# Side-chain replacements in a minibinder against a GNAT acetyltransferase

The target is a GNAT-family acetyltransferase from Pseudomonadota. Its binding site spans strands, helices and loops, mixing hydrophobic side chains with charged ones.

Target sequence: MLPACSVPSGPMPTLRRYRPADAAALADLYARSVRHYGPRAYTPAQVEVWAATADIARTAARCSDGRWVVVAQDAAGTVLGFAELEADGHLDMLYVAPDAEGLHVGARLYAALETHARNQGMRRLFVEASELARPLFERRGFTLLGRNDLVLDGVGIHNYQMEKRL

Starting minibinder, 69 residues: SEVERAEAELREVYRDWLDGDGDDARAAREARRVKRSFPGDTIRAAVRRLAQQSPEAQRLLELAGYRIF

Predicted complex (target, then binder):
């Protein structure tokens, strides 16, 4: 077994607000995370069509549409994860870099997002969770509403509609 | 149903886009306007239904900032 190659030796990762210069790093992180984690529950064809949705311009447009976007970074400024929350309580993105696995980045991003949602008076969070994300949201008090079956670029793939009352 | 109403409005945007009204930026703005008119999980259910009709519909919705998956 090889040791973790990217475990930071410095302070805990920090959270900050998204900046437009982050868009490329976020799109890259998204694709890398999908390719790293996706095979744990999805076929190679499913992982490829999912990862292929990564796009810098769409990331920039999405992150500039008024939604709340938080970024996790290490002491060197390397992006380790991000989360996106829309004003209606939609948790659109929650992604963690492969080399930050086990550093609690996902939990810290989620906690900041939920705190923000409550401070904004939101009464409900909802998400379309992958097979990988579903148990993480269940542990955070989300309940399953149903399964979404869809075709992405000719490939059948599914996720789960989930919600949490605040 | 409200999902059916949301889908119908998105379908009008898609039809106008296909008919060579044709400006991607305008179609994306109109799709985002429809998004603001419906509850969030309603509009996303409608998006999933429309995206299954063709690769072109899926592409329009992605241009509008929807993630299909």
């Amino acid at each position: 077994m090889l040791p973790a190659c990217s475990v930071p030796s410095g302070p805990m990762p920090t959270l900050r607000r998204y900046r437009p210069a982050d868009a490329a790093a976020l799109a890259d992180l998204y694709a890398r995370s999908v390719r790293h984690y996706g095979p744990r529950a999805y076929t190679p064809a499913q992982v490829e069509v999912w990862a292929a949705t990564a796009d810098i311009a769409r990331t920039a447009a999405r992150c500039s549409d008024g939604r709340w976007v938080v970024v996790a970074q290490d002491a060197a400024g390397t992006v380790l994860g991000f989360a996106e929350l829309e004003a209606d309580g939609h948790l659109d993105m929650l992604y963690v870099a492969p080399d930050a696995e086990g550093l609690h980045v996902g939990a810290r991003l989620y906690a900041a997002l939920e705190t923000h949602a409550r401070n904004q008076g939101m009464r409900r969070l909802f998400v379309e969770a992958s097979e990988l994300a579903r148990p993480l949201f269940e542990r955070r008090g989300f309940t399953l509403l149903g399964r979404n079956d869809l075709v992405l670029d000719g490939v059948g793939i599914h996720n789960y509609q989930m919600e949490k009352r605040l | 149903s409200e999902v059916e109403r949301a889908e119908a409005e998105l379908r009008e945007v898609y039809r106008d886009w296909l008919d060579g009204d044709g400006d991607d930026a305008r179609a994306a703005r109109e799709a985002r306007r429809v998004k603001r008119s419906f509850p969030g999980d309603t509009i996303r259910a409608a998006v999933r239904r429309l995206a299954q009709q063709s690769p072109e519909a899926q592409r329009l919705l992605e241009l509008a900032g929807y993630r299909i998956f």

All structures and effects on binding are computed, and none has been tested experimentally. Each variant is made from and compared with the reference, the best design so far.

## 1. Phe69Glu

Can glutamate replace the binder's terminal phenylalanine?

Predicted affinity is lower. Phe69 nestles against target Tyr42, Trp50, Leu150, Ile157, His158 and Asn159, and its backbone hydrogen-bonds to Asn159. The variant has no reliable pose, plausibly because a carboxylate suits this largely hydrophobic pocket poorly.

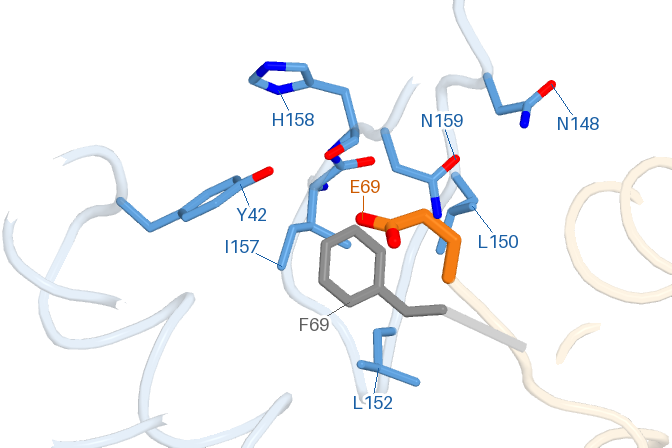
Phe69Glu overlaid on the reference pose, with the old side chain gray, the new orange, and target residues including Tyr42, Leu150 and Ile157 blue. Only one of the repeated predictions is pictured each time, with dashes for its possible hydrogen bonds; some don't hold up in repeat predictions, and the text doesn't count them.

## 2. Glu56Leu + Leu63Asp

What happens when helix 4 loses one acid and gains another?

The modelled interaction gets much weaker. Neither original residue consistently touches the target, and the variant cannot be placed confidently, so contacts explain neither the loss nor which replacement causes it.

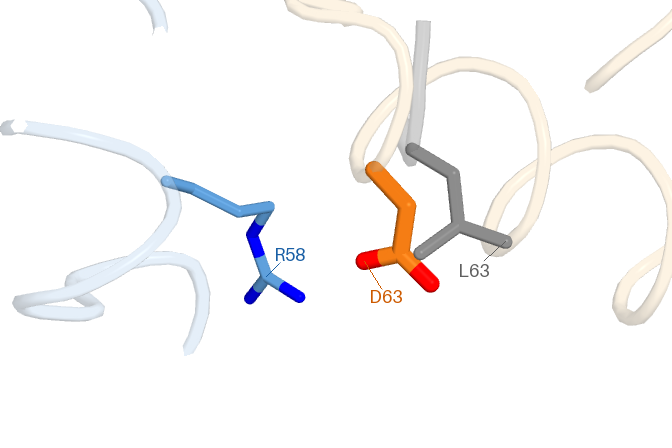
Leu63Asp with target Arg58.

## 3. Gln52Tyr + Phe69Val

How does tyrosine in helix 3 fare alongside a terminal valine?

The pair is predicted to be strongly deleterious. In the reference, Gln52 rests against target Leu150 and Val151, hydrogen-bonding to the latter's backbone. The new pose is uncertain; tyrosine may disrupt that bond, or valine may underfill Phe69's pocket.

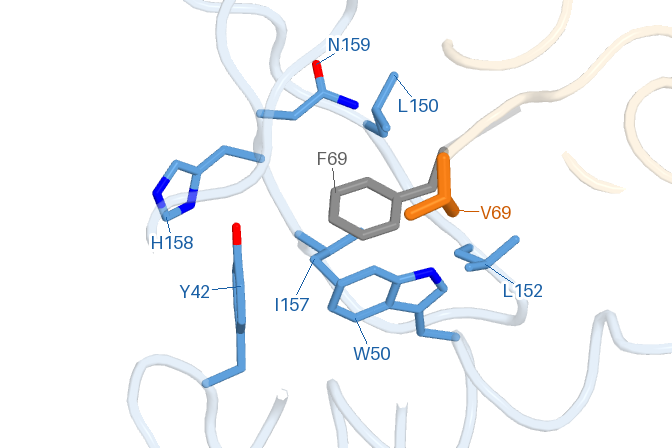
Phe69Val with target Tyr42, Trp50 and Ile157.

## 4. Arg67Tyr

Does the binder's terminal loop favor tyrosine or arginine?

Predicted affinity is far lower with tyrosine. Binder Arg67 forms a salt bridge with target Asp92, hydrogen-bonds to its backbone and lies against Met93. The variant lacks a dependable pose, suggesting that a neutral ring cannot replace this charge pairing.

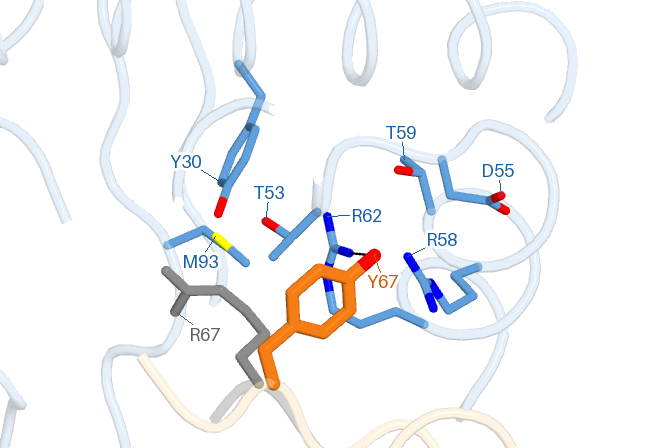
Arg67Tyr with target Arg58, Arg62 and Met93.

## 5. Arg44Met + Phe69Leu

What do methionine in helix 3 and a terminal leucine do?

They make the modelled interaction much weaker. Binder Arg44 contacts target His90 and Phe126, hydrogen-bonding to the histidine. Methionine lacks that hydrogen-bond donor and leucine lacks phenylalanine's flat face. With the new pose unresolved, either could matter.

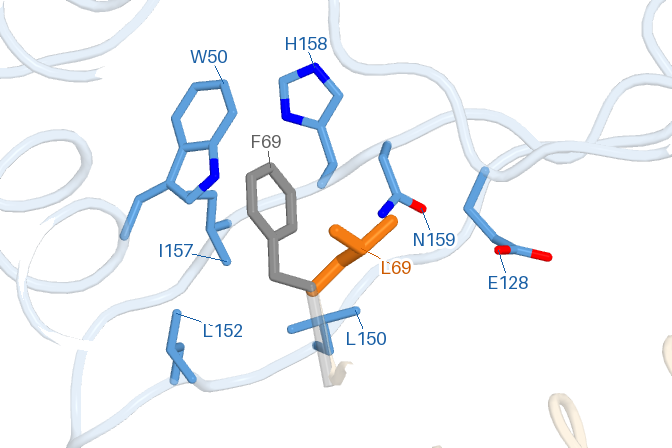
Phe69Leu overlaid on the reference pose, with target Trp50, Leu150 and Ile157.

## 6. Phe69Asp

How does a shorter acid fare at the terminus?

Aspartate is predicted to be strongly deleterious. No trustworthy pose emerges. As with glutamate, the likely costs are lost aromatic packing and a charge stripped of water.

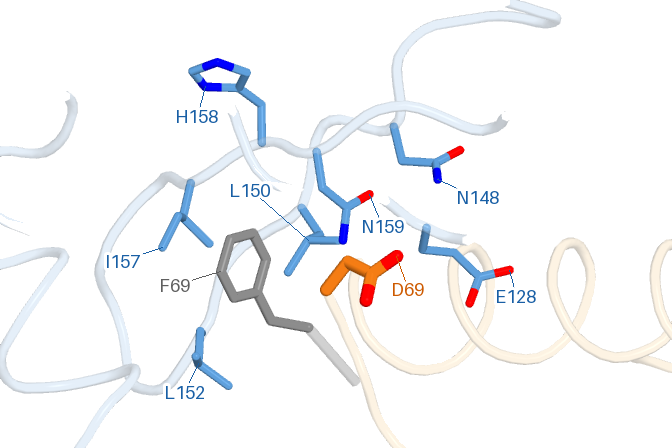
Phe69Asp overlaid on the reference pose, with target Leu150, Ile157 and Asn159.

## 7. Val13Ala + Glu62Gln

What follows from trimming a helix 1 side chain and neutralizing one in helix 4?

Predicted affinity is higher, and both replacements enter the reference. Position 13 has no persistent target contact either way. Glu62 grazes target Arg58, while Gln62 also brushes Thr53 and Leu152.

Elsewhere, binder Gln58 gains hydrogen bonds to the backbone of target Val151 and Asp153 and contact with Leu152, while binder Arg48 releases target Asn148. Helix 4 may sit better, though neither replacement can be credited alone.

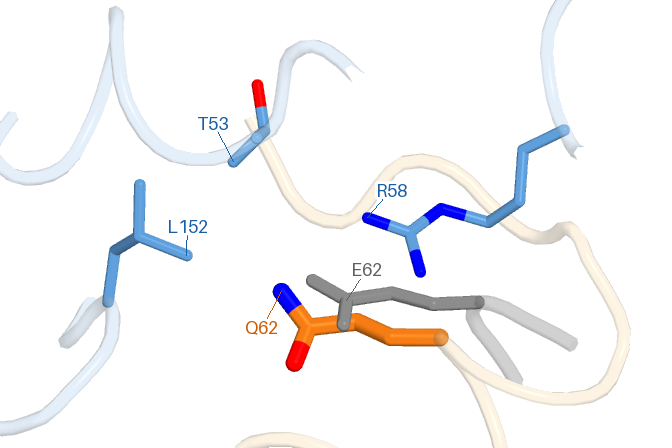
Glu62Gln with target Thr53, Arg58 and Leu152.

## 8. Asp41Ser + Arg67Ala

What if charged residues in helix 3 and the terminal loop become small and neutral?

The modelled interaction gets far weaker. Ser41 hydrogen-bonds through its backbone to target Asp88, which Asp41 only skims. Ala67, however, loses arginine's bonds to target Asp92 and its contact with Met93, which probably outweighs that gain.

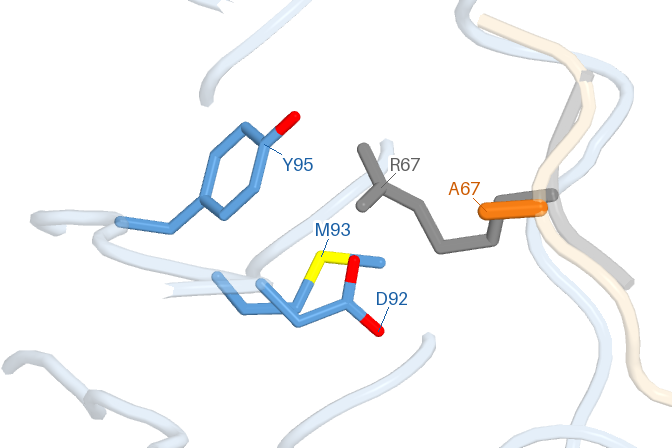
Arg67Ala with target Asp92, Met93 and Tyr95.

## 9. Ser37Leu + Leu63Asp

How does Leu63Asp fare when paired with a helix 2 replacement?

This combination is predicted to be beneficial and becomes the reference. Asp63 forms a salt bridge with target Arg58, where leucine had no lasting contact; position 37 stays off the interface. Binder Gly40 gains a backbone hydrogen bond to target Asp88, and binder Arg48 again meets target Asn148.

The new charge pair plausibly helps. Variant 2 also contains Asp63, so its loss may reflect Glu56Leu or the earlier background.

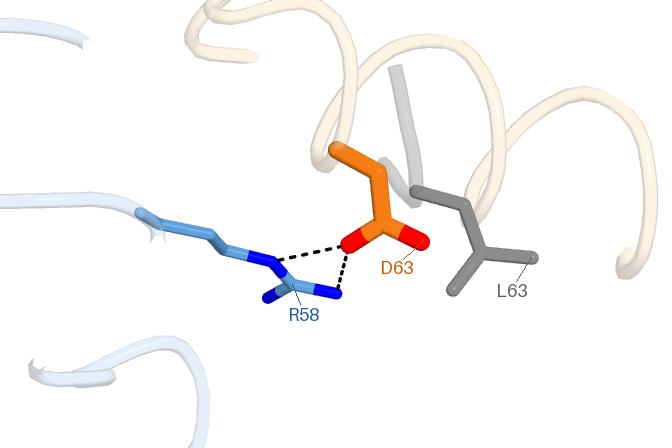
Leu63Asp with target Arg58.

## 10. Ala57Met

Does a longer side chain at this helix 4 position matter?

It is predicted to be neutral, and the reference stays. Neither alanine nor methionine steadily engages the target.

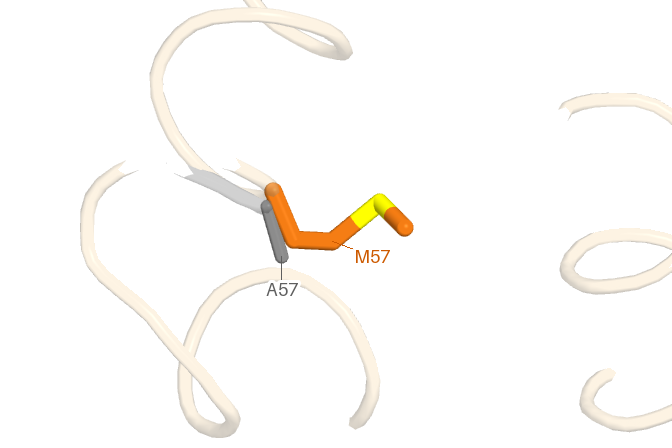
Ala57Met, with no target residue close enough to draw.

## 11. Arg44His

Can histidine stand in for this helix 3 arginine?

Predicted affinity is about the same, so Arg44 is retained. His44 gives up salt bridges to target Glu86 and Asp88 but preserves the His90 hydrogen bond and packing against His90 and Phe126. Those bridges appear dispensable here.

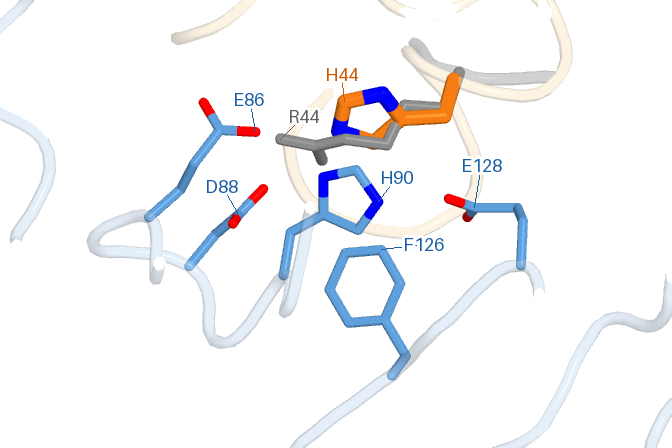
Arg44His with target Glu86, Asp88, His90 and Phe126.

## 12. Leu60Phe

What does an aromatic ring do in helix 4?

The modelled interaction gets stronger, and Phe60 joins the reference. Neither residue makes sustained target contact. Binder Lys35 gains a salt bridge to target Asp65, binder Arg44 switches from target Glu86 and Asp88 to Glu128, and binder Asp41 leaves target Phe126. The effect may be indirect, through packing within the binder.

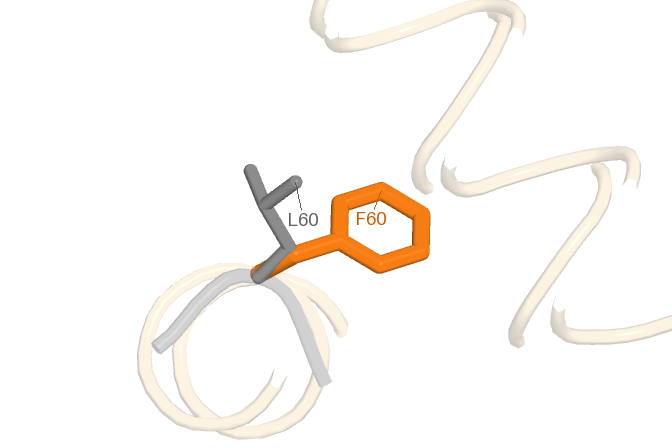
Leu60Phe, with no target residue within drawing range.

## 13. Arg48His + Gly65Ile

What comes of histidine in helix 3 and isoleucine in the terminal loop?

Predicted affinity is much lower. His48 still touches target Asn148 and Leu150 but lacks arginine's hydrogen bonds to Asn148 and Gln161. Ile65 loses glycine's glancing contacts with target Arg62 and Arg67.

Although binder Tyr66 gains packing, binder Lys35, Gly40 and Arg67 each lose a polar interaction. Histidine's shorter reach or a stiffer loop could be responsible.

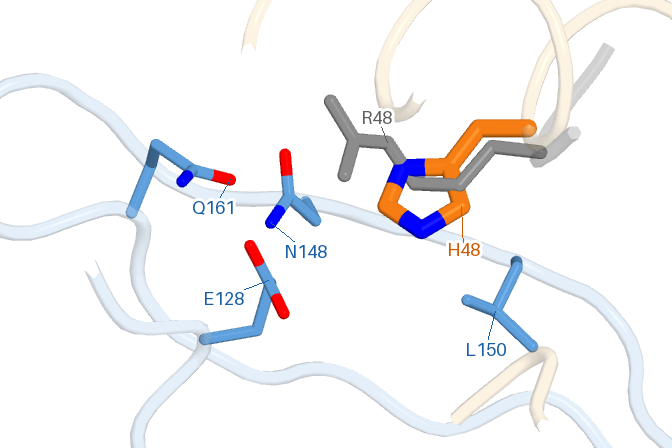
Arg48His with target Asn148, Leu150 and Gln161.

## 14. Gly40Trp + Arg67Trp

How do tryptophans fare in two binder loops?

Together they are predicted to be strongly deleterious. In the reference, Gly40 bonds to target Asp88, and binder Arg67 pairs with target Asp92 and Glu128. The variant's placement is uncertain; added bulk and lost charge are both plausible causes.

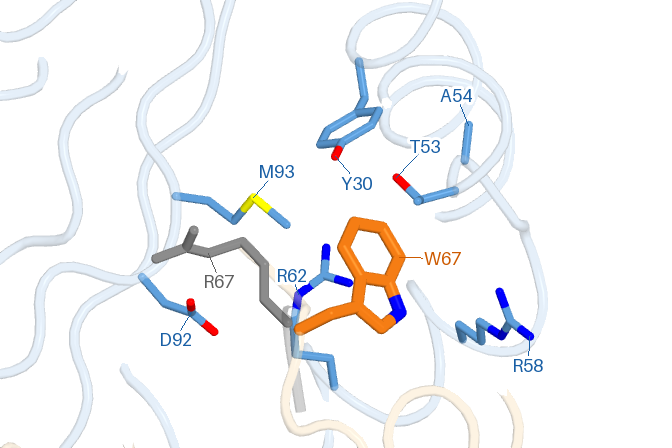
Arg67Trp overlaid on the reference pose, with target Arg62, Asp92 and Met93.

## 15. Phe69Asn

Does an uncharged polar side chain suit the terminus?

Asparagine leaves the modelled interaction far weaker, with no reliable pose. This suggests that losing the ring is costly even without adding charge.

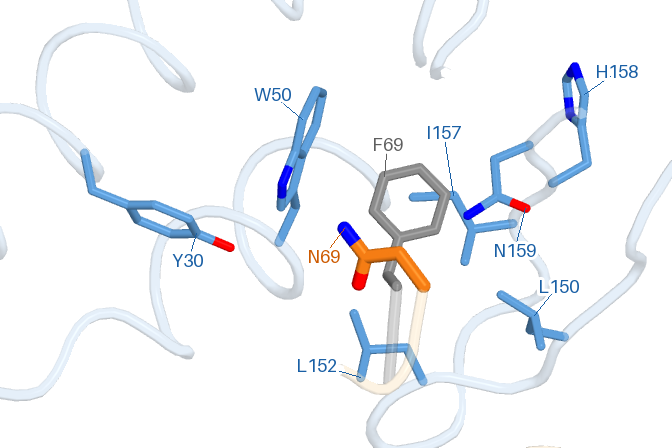
Phe69Asn overlaid on the reference pose, with target Trp50, Leu150 and Ile157.

## 16. Lys35Asn + Arg44Tyr

What if helices 2 and 3 each give up a positive charge?

Predicted affinity is far lower. Lys35's salt bridges to target Asp65 and Glu86 give way to faint contacts. Tyr44 hydrogen-bonds to target Glu86 and lies against His90 and Phe126, but loses the Glu128 bridge. Binder Arg32 now pairs with target Asp65, apparently too little compensation on this acidic patch.

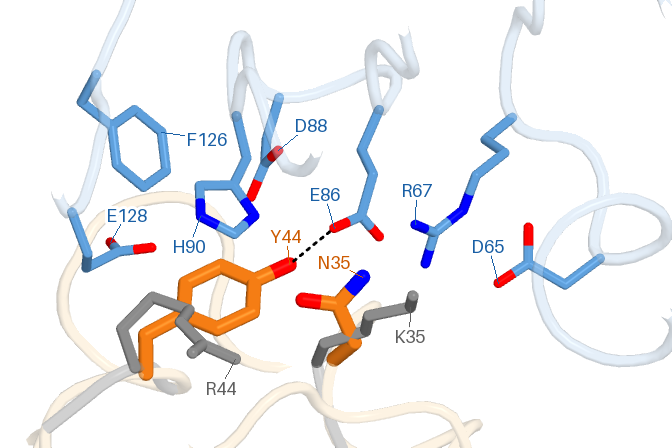
Lys35Asn + Arg44Tyr with target Asp65, Glu86, His90 and Glu128.

## 17. Gly40Ser + Phe69Ile

What results from a loop serine and a terminal isoleucine?

The pair is predicted to be strongly deleterious. Ser40 adds a hydrogen bond to target Asp88 and contacts with His90 and Phe126. Ile69 reaches target Trp50, Leu152 and Ile157 but loses Tyr42, Leu150, His158 and Asn159. Binder Arg48 and Arg67 also lose their bonds to target Gln161 and Glu128, respectively. Poorer pocket filling may outweigh serine's gains.

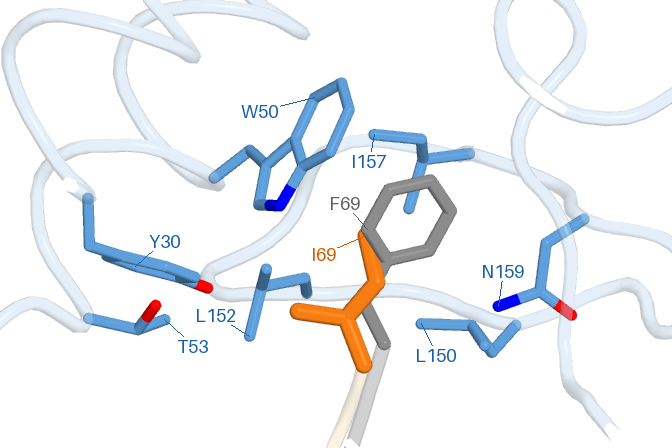
Phe69Ile with target Trp50, Leu152 and Ile157.

## The resulting design

The best design carries Val13Ala + Ser37Leu + Leu60Phe + Glu62Gln + Leu63Asp, and its predicted affinity is far higher than the starting design's.

Final sequence: SEVERAEAELREAYRDWLDGDGDDARAAREARRVKRLFPGDTIRAAVRRLAQQSPEAQRFLQDAGYRIF

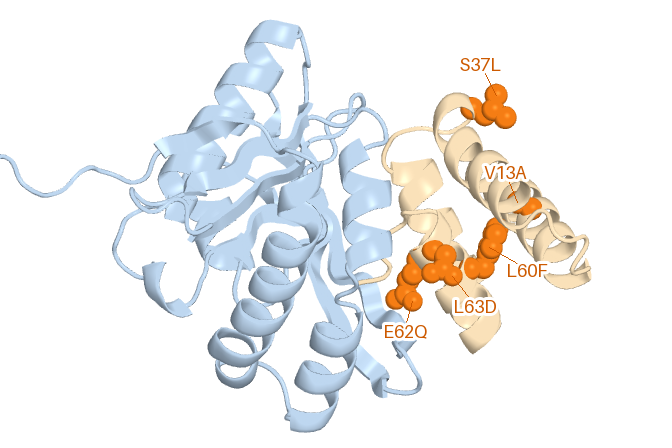
The final complex, with the target pale blue, the binder pale orange and replaced side chains as orange spheres.

The predictions favor phenylalanine at binder position 69, in the pocket around target Trp50 and Ile157, and arginine at binder position 67, facing target Asp92 and Glu128. They also favor keeping Lys35 beside target Asp65 and Glu86, and a long hydrogen-bond donor, Arg48, reaching target Asn148 and Gln161. Binder position 44 accepts arginine or histidine against target His90.

In helix 4, the favored arrangement has Gln58 bonding to the target backbone, Gln62 and an acidic Asp63 meeting target Arg58, and Phe60 outside the interface.

The predictions argue against acidic or small polar side chains at binder position 69 and against tyrosine at 67. Aliphatic residues at 69, other neutral residues at 67 and replacements of Gly40 or Gly65 also look unfavorable, although that evidence comes only from paired replacements.